The binder covers a mostly helical surface of FarR, a transcriptional regulator of a fatty acid efflux pump from Lactobacillales. Aromatic and aliphatic side chains lie there among charged and polar ones. The binder, a 63-residue miniprotein, meets them with two helices.

Target sequence: MENSLDLRIQKTYEALINALLELLTEKTLDKLTVNELCEKARIRRPTFYKHFNDKYDFFNFTVKSLQEHYIAKVEEETDDKHPVRYFTTLFQTMLDAIDEYQKVLLPLQIDNTSFFIFETADEQLNQQLEKQLRHFYDMGYQLPTNVDFSLQVLLGAFRQANFWWLKNQKTVSKKNATDEMKKILQWFFGME

Starting binder sequence: SKEDKREDAFYFLMAGYQVYRGYRIVINYLEKKYGPDDPLVQKLKRERREFQESHYKAVRAIL

Predicted complex (target, then binder):
């Protein structure tokens, strides 16, 4: 258990994140003020500025925190002894997060934050893919070629398969796209 | 339908994001080579921002 100061900081972050998510269902980030955020979270403005430079800095933190939550959920639903299962679950979770964004948040958040969300998600996904691919490689799992090039193939496959699903989502379900990716991952790890 | 428009808007938004990523690659290369205050680096950052704003307007028009 973290010390009592860490717990207070975590409660502050949770209160601010919850307030932000509620306010973003009503208005865009550009129209939202730090004062509104702090009032809704019951956090004093000086406390906010102890942790964040501005609302955009806090928004970046929120996006990263939510994405870390998705990754933690994948790790809870899998273990690190099954690379095909891990990466299939990660891909499925990525599609679920993107699908939720387009259905729930997109109508409210087409503004200067949209590409930032995508950029932050890309960075965190790439970091997680690299971390886990190198982890499985270090455990002795075989890859199609050297680890550095294999990583680039995996990064490209995830990005392009996601874009392909978005283009075809009227006729291709998330499950079907995930099943196709699983076939590629089975080949990738030699576990057909 | 309303769902069709949302799907089209999101696909178009993601297509624009690919252009944004292209700007990032070029800007990062030039920034590393010439520094962040270089006139070309600053010009490209402004053009990326202008593209972003224009693209968001186009996406909203689909909805």
């Amino acid at each position: 258990m973290e010390n009592s100061l860490d717990l207070r900081i975590q409660k502050t972050y949770e209160a601010l994140i919850n307030a932000l998510l509620e306010l973003l269902t009503e208005k865009t980030l550009d129209k939202l003020t730090v004062n509104e955020l702090c009032e809704k979270a019951r956090i004093r403005r000086p406390t906010f500025y102890k942790h964040f430079n501005d609302k955009y800095d806090f928004f970046n933190f929120t996006v990263k925190s939510l994405q870390e939550h998705y990754i933690a959920k994948v790790e809870e639903e899998t273990d690190d002894k099954h690379p095909v299962r891990y990466f299939t679950t990660l891909f499925q979770t990525m599609l679920d997060a993107i699908d939720e964004y387009q259905k729930v948040l997109l109508p409210l958040q087409i503004d200067n934050t949209s590409f930032f969300i995508f950029e932050t998600a890309d960075e965190q996904l790439n970091q997680q893919l690299e971390k886990q691919l190198r982890h499985f490689y270090d455990m002795g799992y075989q890859l199609p070629t050297n680890v550095d090039f294999s990583l680039q193939v995996l990064l490209g496959a995830f990005r392009q398969a996601n874009f392909w699903w978005l283009k075809n989502q009227k006729t291709v379900s998330k499950k079907n796209a995930t099943d196709e990716m699983k076939k590629i991952l089975q080949w990738f790890f030699g576990m057909e | 339908s309303k769902e069709d428009k949302r799907e089209d808007a999101f696909y178009f938004l993601m297509a624009g994001y690919q252009v944004y990523r292209g700007y990032r690659i070029v800007i990062n290369y030039l920034e590393k080579k010439y520094g962040p205050d270089d006139p070309l680096v600053q010009k490209l950052k402004r053009e990326r921002r202008e593209f972003q704003e224009s693209h968001y307007k186009a996406v909203r028009a689909i909805l």

All structures and outcomes here are computed predictions, and none comes from an experiment. Each step changes the parent, meaning the best design so far. Residues numbered up to 63 below are the binder's, and those with higher numbers are the target's.

What does E7K do in the binder's first helix?

Result: E7K is expected to be a stronger binder and becomes the parent. Glu7 lies against the target's Gln169 and Lys170, whereas Lys7 keeps only Gln169. Elsewhere, binder Arg24 loses its salt bridge to Glu123. These contacts do not explain the gain.

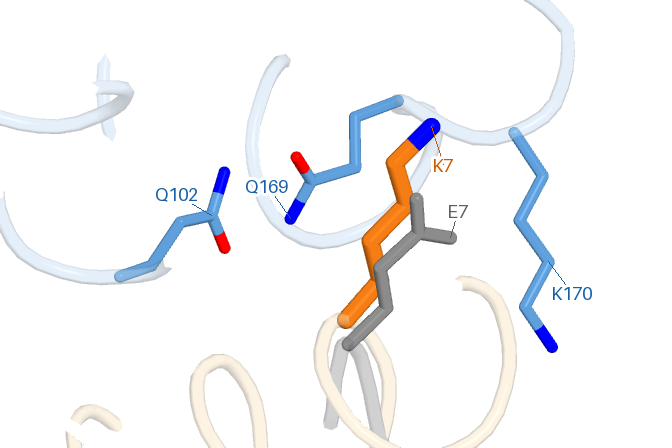
E7K, with the old side chain in gray, the new one in orange, and target Gln102, Gln169 and Lys170 in blue. These views use one predicted model apiece and draw its polar contacts as dashes; the text follows the consensus of the predictions, so the two can differ.

How does D4G+F10Q+R21E+R24K compare with the parent?

Result: This variant is expected to be a far weaker binder and is dropped. It cannot be placed reliably on the target, so its contacts are unknown. In the parent, Phe10 nestles among target Ile98, Tyr101, Gln102, Leu106, Phe118 and Leu166, while Asp4 touches Lys170, Arg21 touches Arg159 and Arg24 pairs with Glu119. A polar glutamine in Phe10's largely hydrophobic site is a plausible cause, but the four changes cannot be separated.

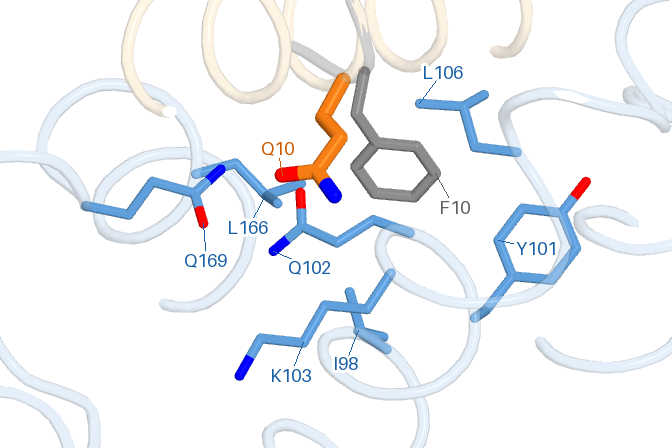
F10Q, with the variant overlaid on the parent's pose, among target residues including Ile98, Tyr101, Gln102, Leu106 and Leu166.

What follows from R6L, near the start of the first helix?

Result: Predicted binding is about the same, so the parent stays. Arg6 only grazes target Gln102, Lys103 and Leu106, while Leu6 rests against Pro107. That small nonpolar contact apparently adds little.

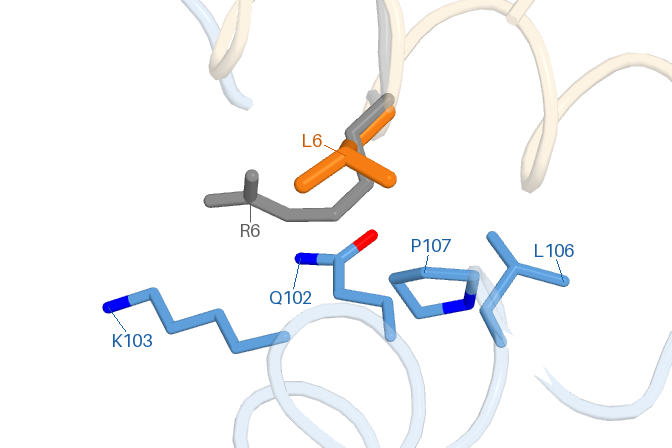
R6L beside target Gln102, Lys103, Leu106 and Pro107.

What happens with K7N+G16V+Y17W+R24N, all in the first helix?

Result: A weaker binder is expected, and the changes are discarded. Asn7 still touches target Gln169, and Val16 leans more fully on Phe115 than glycine does. Trp17 keeps Tyr17's neighbors and a hydrogen bond with Glu119, but loses the one to Asp122. Asn24 gives up the salt bridge to Glu119. Elsewhere, binder Asp8 loses Lys170 and Tyr11 loses Phe163, though Arg21 gains a salt bridge to Asp122. The lost contacts may outweigh the added ones, but no change is isolated.

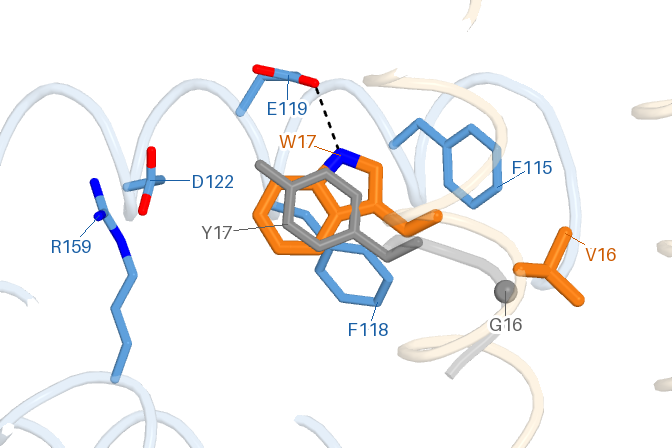
Y17W and G16V with target Phe115, Phe118, Glu119, Asp122 and Arg159.

How does M14Y, midway along the first helix, affect the design?

Result: With M14Y the design is expected to be a stronger binder, and the change is carried forward. Met14 contacts target Phe118 and Leu166. Tyr14 keeps both and reaches Phe163, which binder Ala15 now touches too. A broad, rigid ring probably fills this aromatic patch better than a flexible methionine.

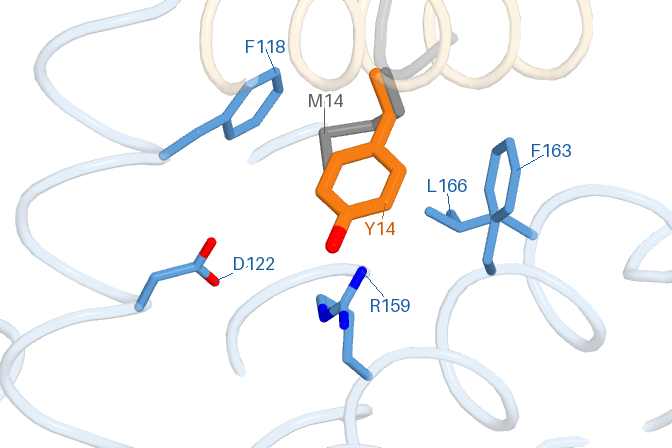
M14Y among target Phe118, Asp122, Arg159, Phe163 and Leu166.

What comes of removing a positive charge with R24Q?

Result: The variant is expected to bind about as well as the parent, which is retained. Arg24 forms salt bridges with target Glu119 and Glu123, and Gln24 replaces them with a hydrogen bond to Glu119. A neutral polar contact seems sufficient, perhaps because charge pairs open to water often contribute little.

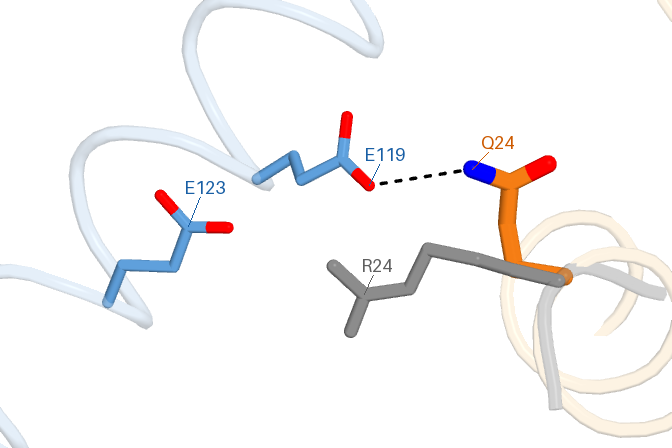
R24Q facing target Glu119 and Glu123.

How does R6D+V19F+R21E+Y56L, spanning both helices, fare?

Result: It is expected to be a weaker binder and is set aside. Position 6 still only brushes the target, and position 19 has no consistent contact either way. Glu21 trades arginine's like-charge neighbor, target Arg159, for one of its own, Glu119. Leu56 keeps Ile110 and Asp111 but loses Asn112, Phe115 and the hydrogen bond to Asp111's backbone. Binder Tyr17 stops resting on Asp122 and Arg24 leaves Glu119, while Gln52 and Leu63 gain contacts. Repulsion and reduced packing could both contribute.

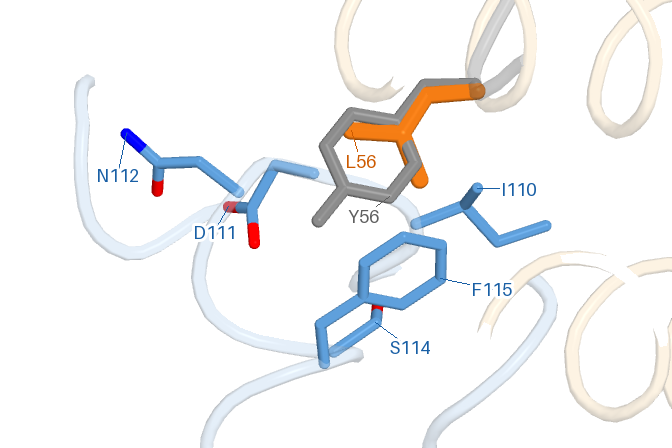
Y56L with target Ile110, Asp111, Asn112, Ser114 and Phe115.

What is the effect of L13M, which swaps one hydrophobic side chain for another?

Result: L13M is expected to be a weaker binder, so leucine stays. From the first helix, Leu13 fits against target Ser114, Phe115 and Phe118, while Met13 holds only Phe118. Binder Arg21 also stops resting on Arg159, and Tyr56 loses Asn112 and its hydrogen bond to Asp111. Leucine's branched shape appears to matter beyond its hydrophobicity.

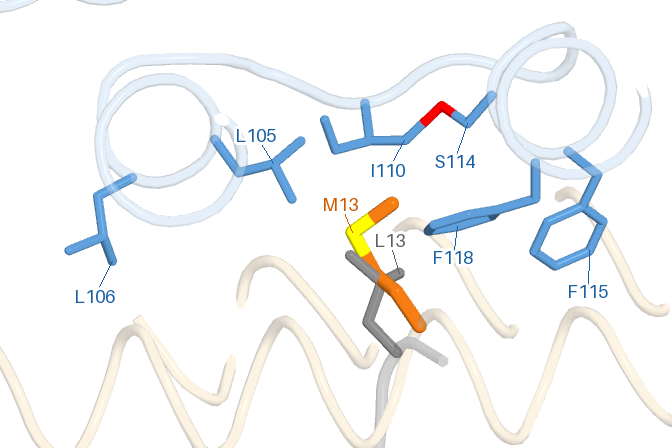
L13M near target residues including Ser114, Phe115 and Phe118.

What does Y56N do on its own in the second helix?

Result: Neither a stronger nor a weaker binder is expected, and the parent stands. Asn56 lacks the ring's contacts with target Asn112 and Phe115, but keeps Ile110, Asp111 and the backbone hydrogen bond. Binder Gln52 gains a hydrogen bond to Asn112's backbone, which may compensate.

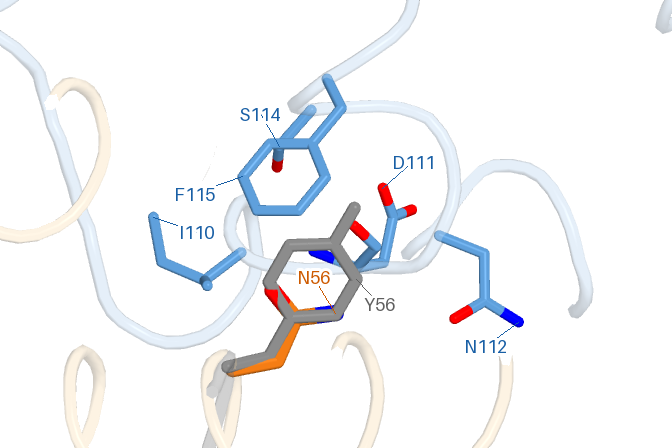
Y56N beside target Ile110, Asp111, Asn112, Ser114 and Phe115.

How does the design respond to H55M, one position earlier?

Result: This step is expected to give a weaker binder and is not kept. His55 lightly touches target Phe115, whereas Met55 has no lasting target contact, and binder Leu13 loses Ser114. Histidine may help position its neighbors, though such sparse contacts leave the cause uncertain.

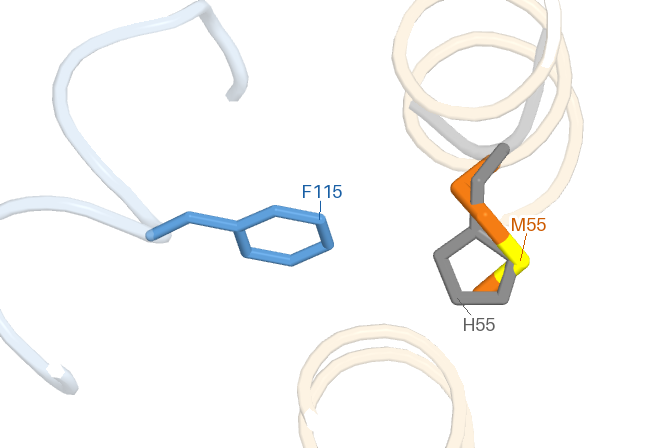
H55M near target Phe115.

What happens when A15I enlarges a side chain in the first helix?

Result: Expected binding is essentially unchanged, and alanine remains. Both residues touch target Phe163, and binder Leu63 gains a contact with Ile110. The extra bulk at position 15 finds no new partner.

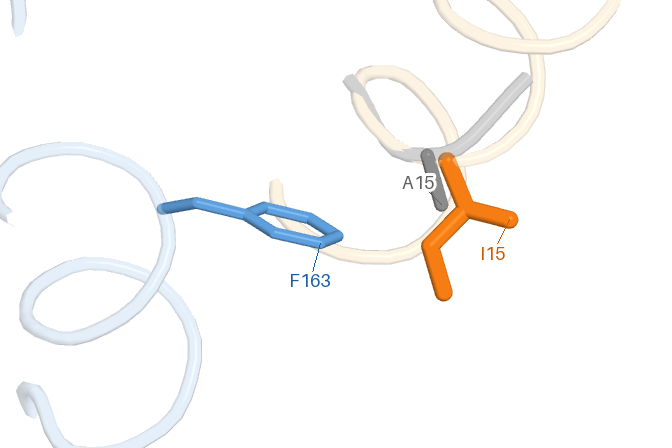
A15I next to target Phe163.

Where does D8E+F12S+Q52S+Y56F leave the design?

Result: The combination is expected to be a stronger binder, and all four changes enter the parent. Glu8 lacks Asp8's salt bridge to target Lys170, and position 12 has no regular target contact before or after. Ser52 only skims Asn112 and Phe115, whereas Gln52 rests on Phe115. Phe56 keeps tyrosine's packing partners but, without the hydroxyl, loses the hydrogen bond to Asp111. Binder Tyr17 also loses its packing against Asp122. These losses do not account for the improvement, and no single change can take credit.

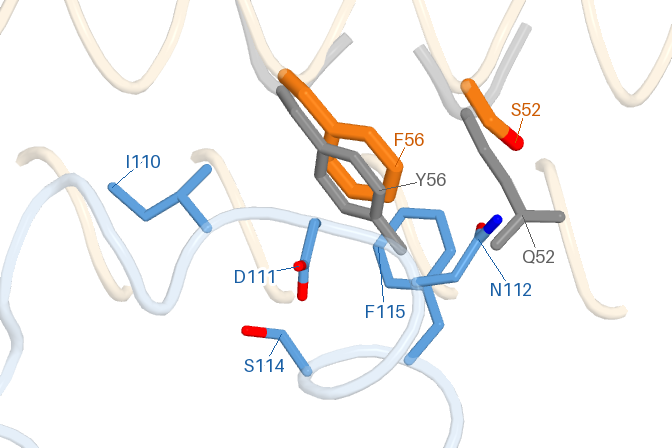
Y56F and Q52S with target Ile110, Asp111, Asn112, Ser114 and Phe115.

What does A15V do in this parent?

Result: A binder of similar strength is predicted, so the change is not adopted. Val15 touches target Phe163 just as alanine does. Together with A15I, this suggests that the position accepts branched nonpolar residues without benefiting from them.

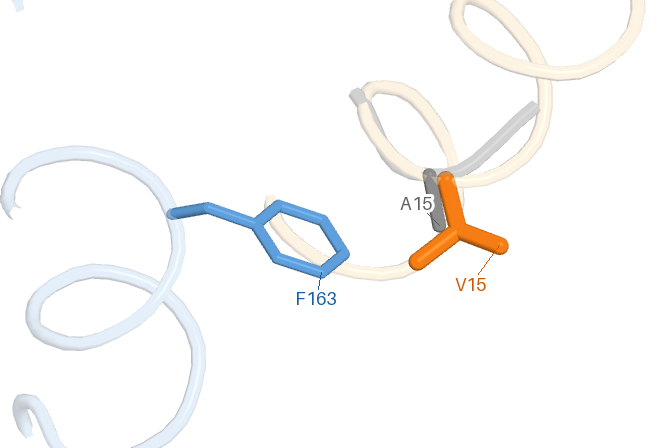
A15V next to target Phe163.

What is the outcome of R6S+F10N+R21D+F56I?

Result: The variant is expected to be a weaker binder, leaving the parent in place. Asn10 hydrogen-bonds to target Gln102 and touches Leu106, but loses Phe10's contacts with Ile98 and Phe118. Ile56 loses Asn112, and Ser6 remains peripheral. Asp21 forms a salt bridge with Arg159, and binder Tyr17, Ser52 and Leu63 gain contacts. Losing the ring at position 10 may outweigh these additions, which would fit the F10Q variant, although neither step isolates it.

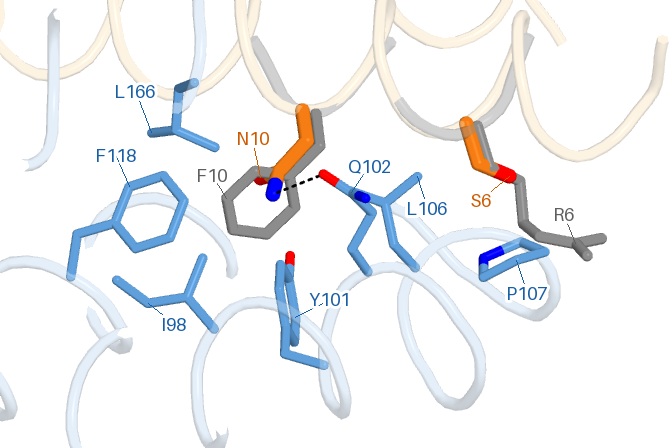
F10N and R6S among target residues including Ile98, Tyr101, Gln102, Pro107 and Phe118.

How does Q18F, which adds a ring to the first helix, turn out?

Result: Q18F is expected to be a weaker binder, and glutamine stays. Gln18 scarcely reaches target Arg159, while Phe18 lies against Arg159 and Phe163, and binder Tyr14 gains a hydrogen bond to Asn162. The added contacts do not explain the decline.

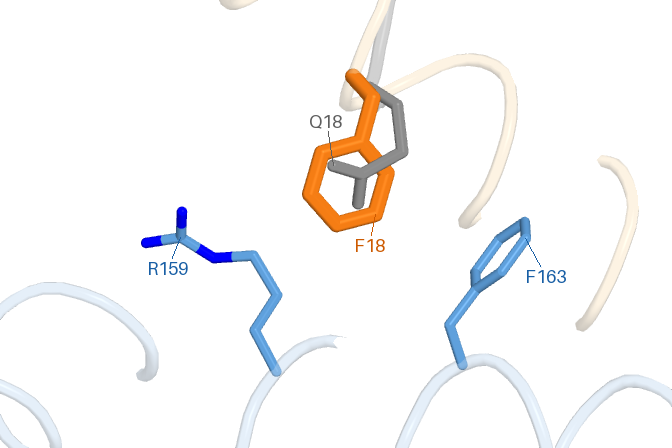
Q18F beside target Arg159 and Phe163.

The best design overall carries E7K+D8E+F12S+M14Y+Q52S+Y56F. It is expected to be a far stronger binder than the starting design, and its interface is predicted with confidence.

Final binder sequence: SKEDKRKEAFYSLYAGYQVYRGYRIVINYLEKKYGPDDPLVQKLKRERREFSESHFKAVRAIL

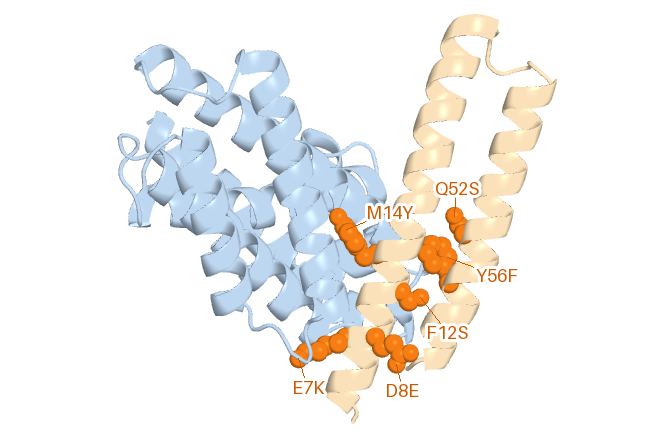
The final complex, with the target in pale blue, the binder in pale orange and side chains that differ from the start as orange spheres.

The predictions favor a binder whose first helix presents an aromatic and hydrophobic face. Phe10, Tyr11, Leu13 and Tyr14 cover the target surface around Ile98, Phe115, Phe118, Phe163 and Leu166. Single changes support leucine at 13 and tyrosine at 14, each over methionine, and lysine over glutamate at 7. The case for Phe10, and for Tyr17 with its hydrogen bonds to target Glu119 and Asp122, rests on combined changes. On the second helix, Phe56, Val59 and Arg60 gather around target Ile110. Position 56 also accepts asparagine in place of tyrosine, just as position 6 tolerates leucine, 15 valine or isoleucine, and 24 glutamine.

The predictions argue against methionine at 13 or 55 and phenylalanine at 18. Less certainly, they disfavor polar residues at 10, tryptophan at 17, acidic residues at 21 and branched aliphatic residues at 56, all seen only alongside other changes. Overall, they favor a well-fitted hydrophobic face, and they do not reliably reward extra contacts or salt bridges.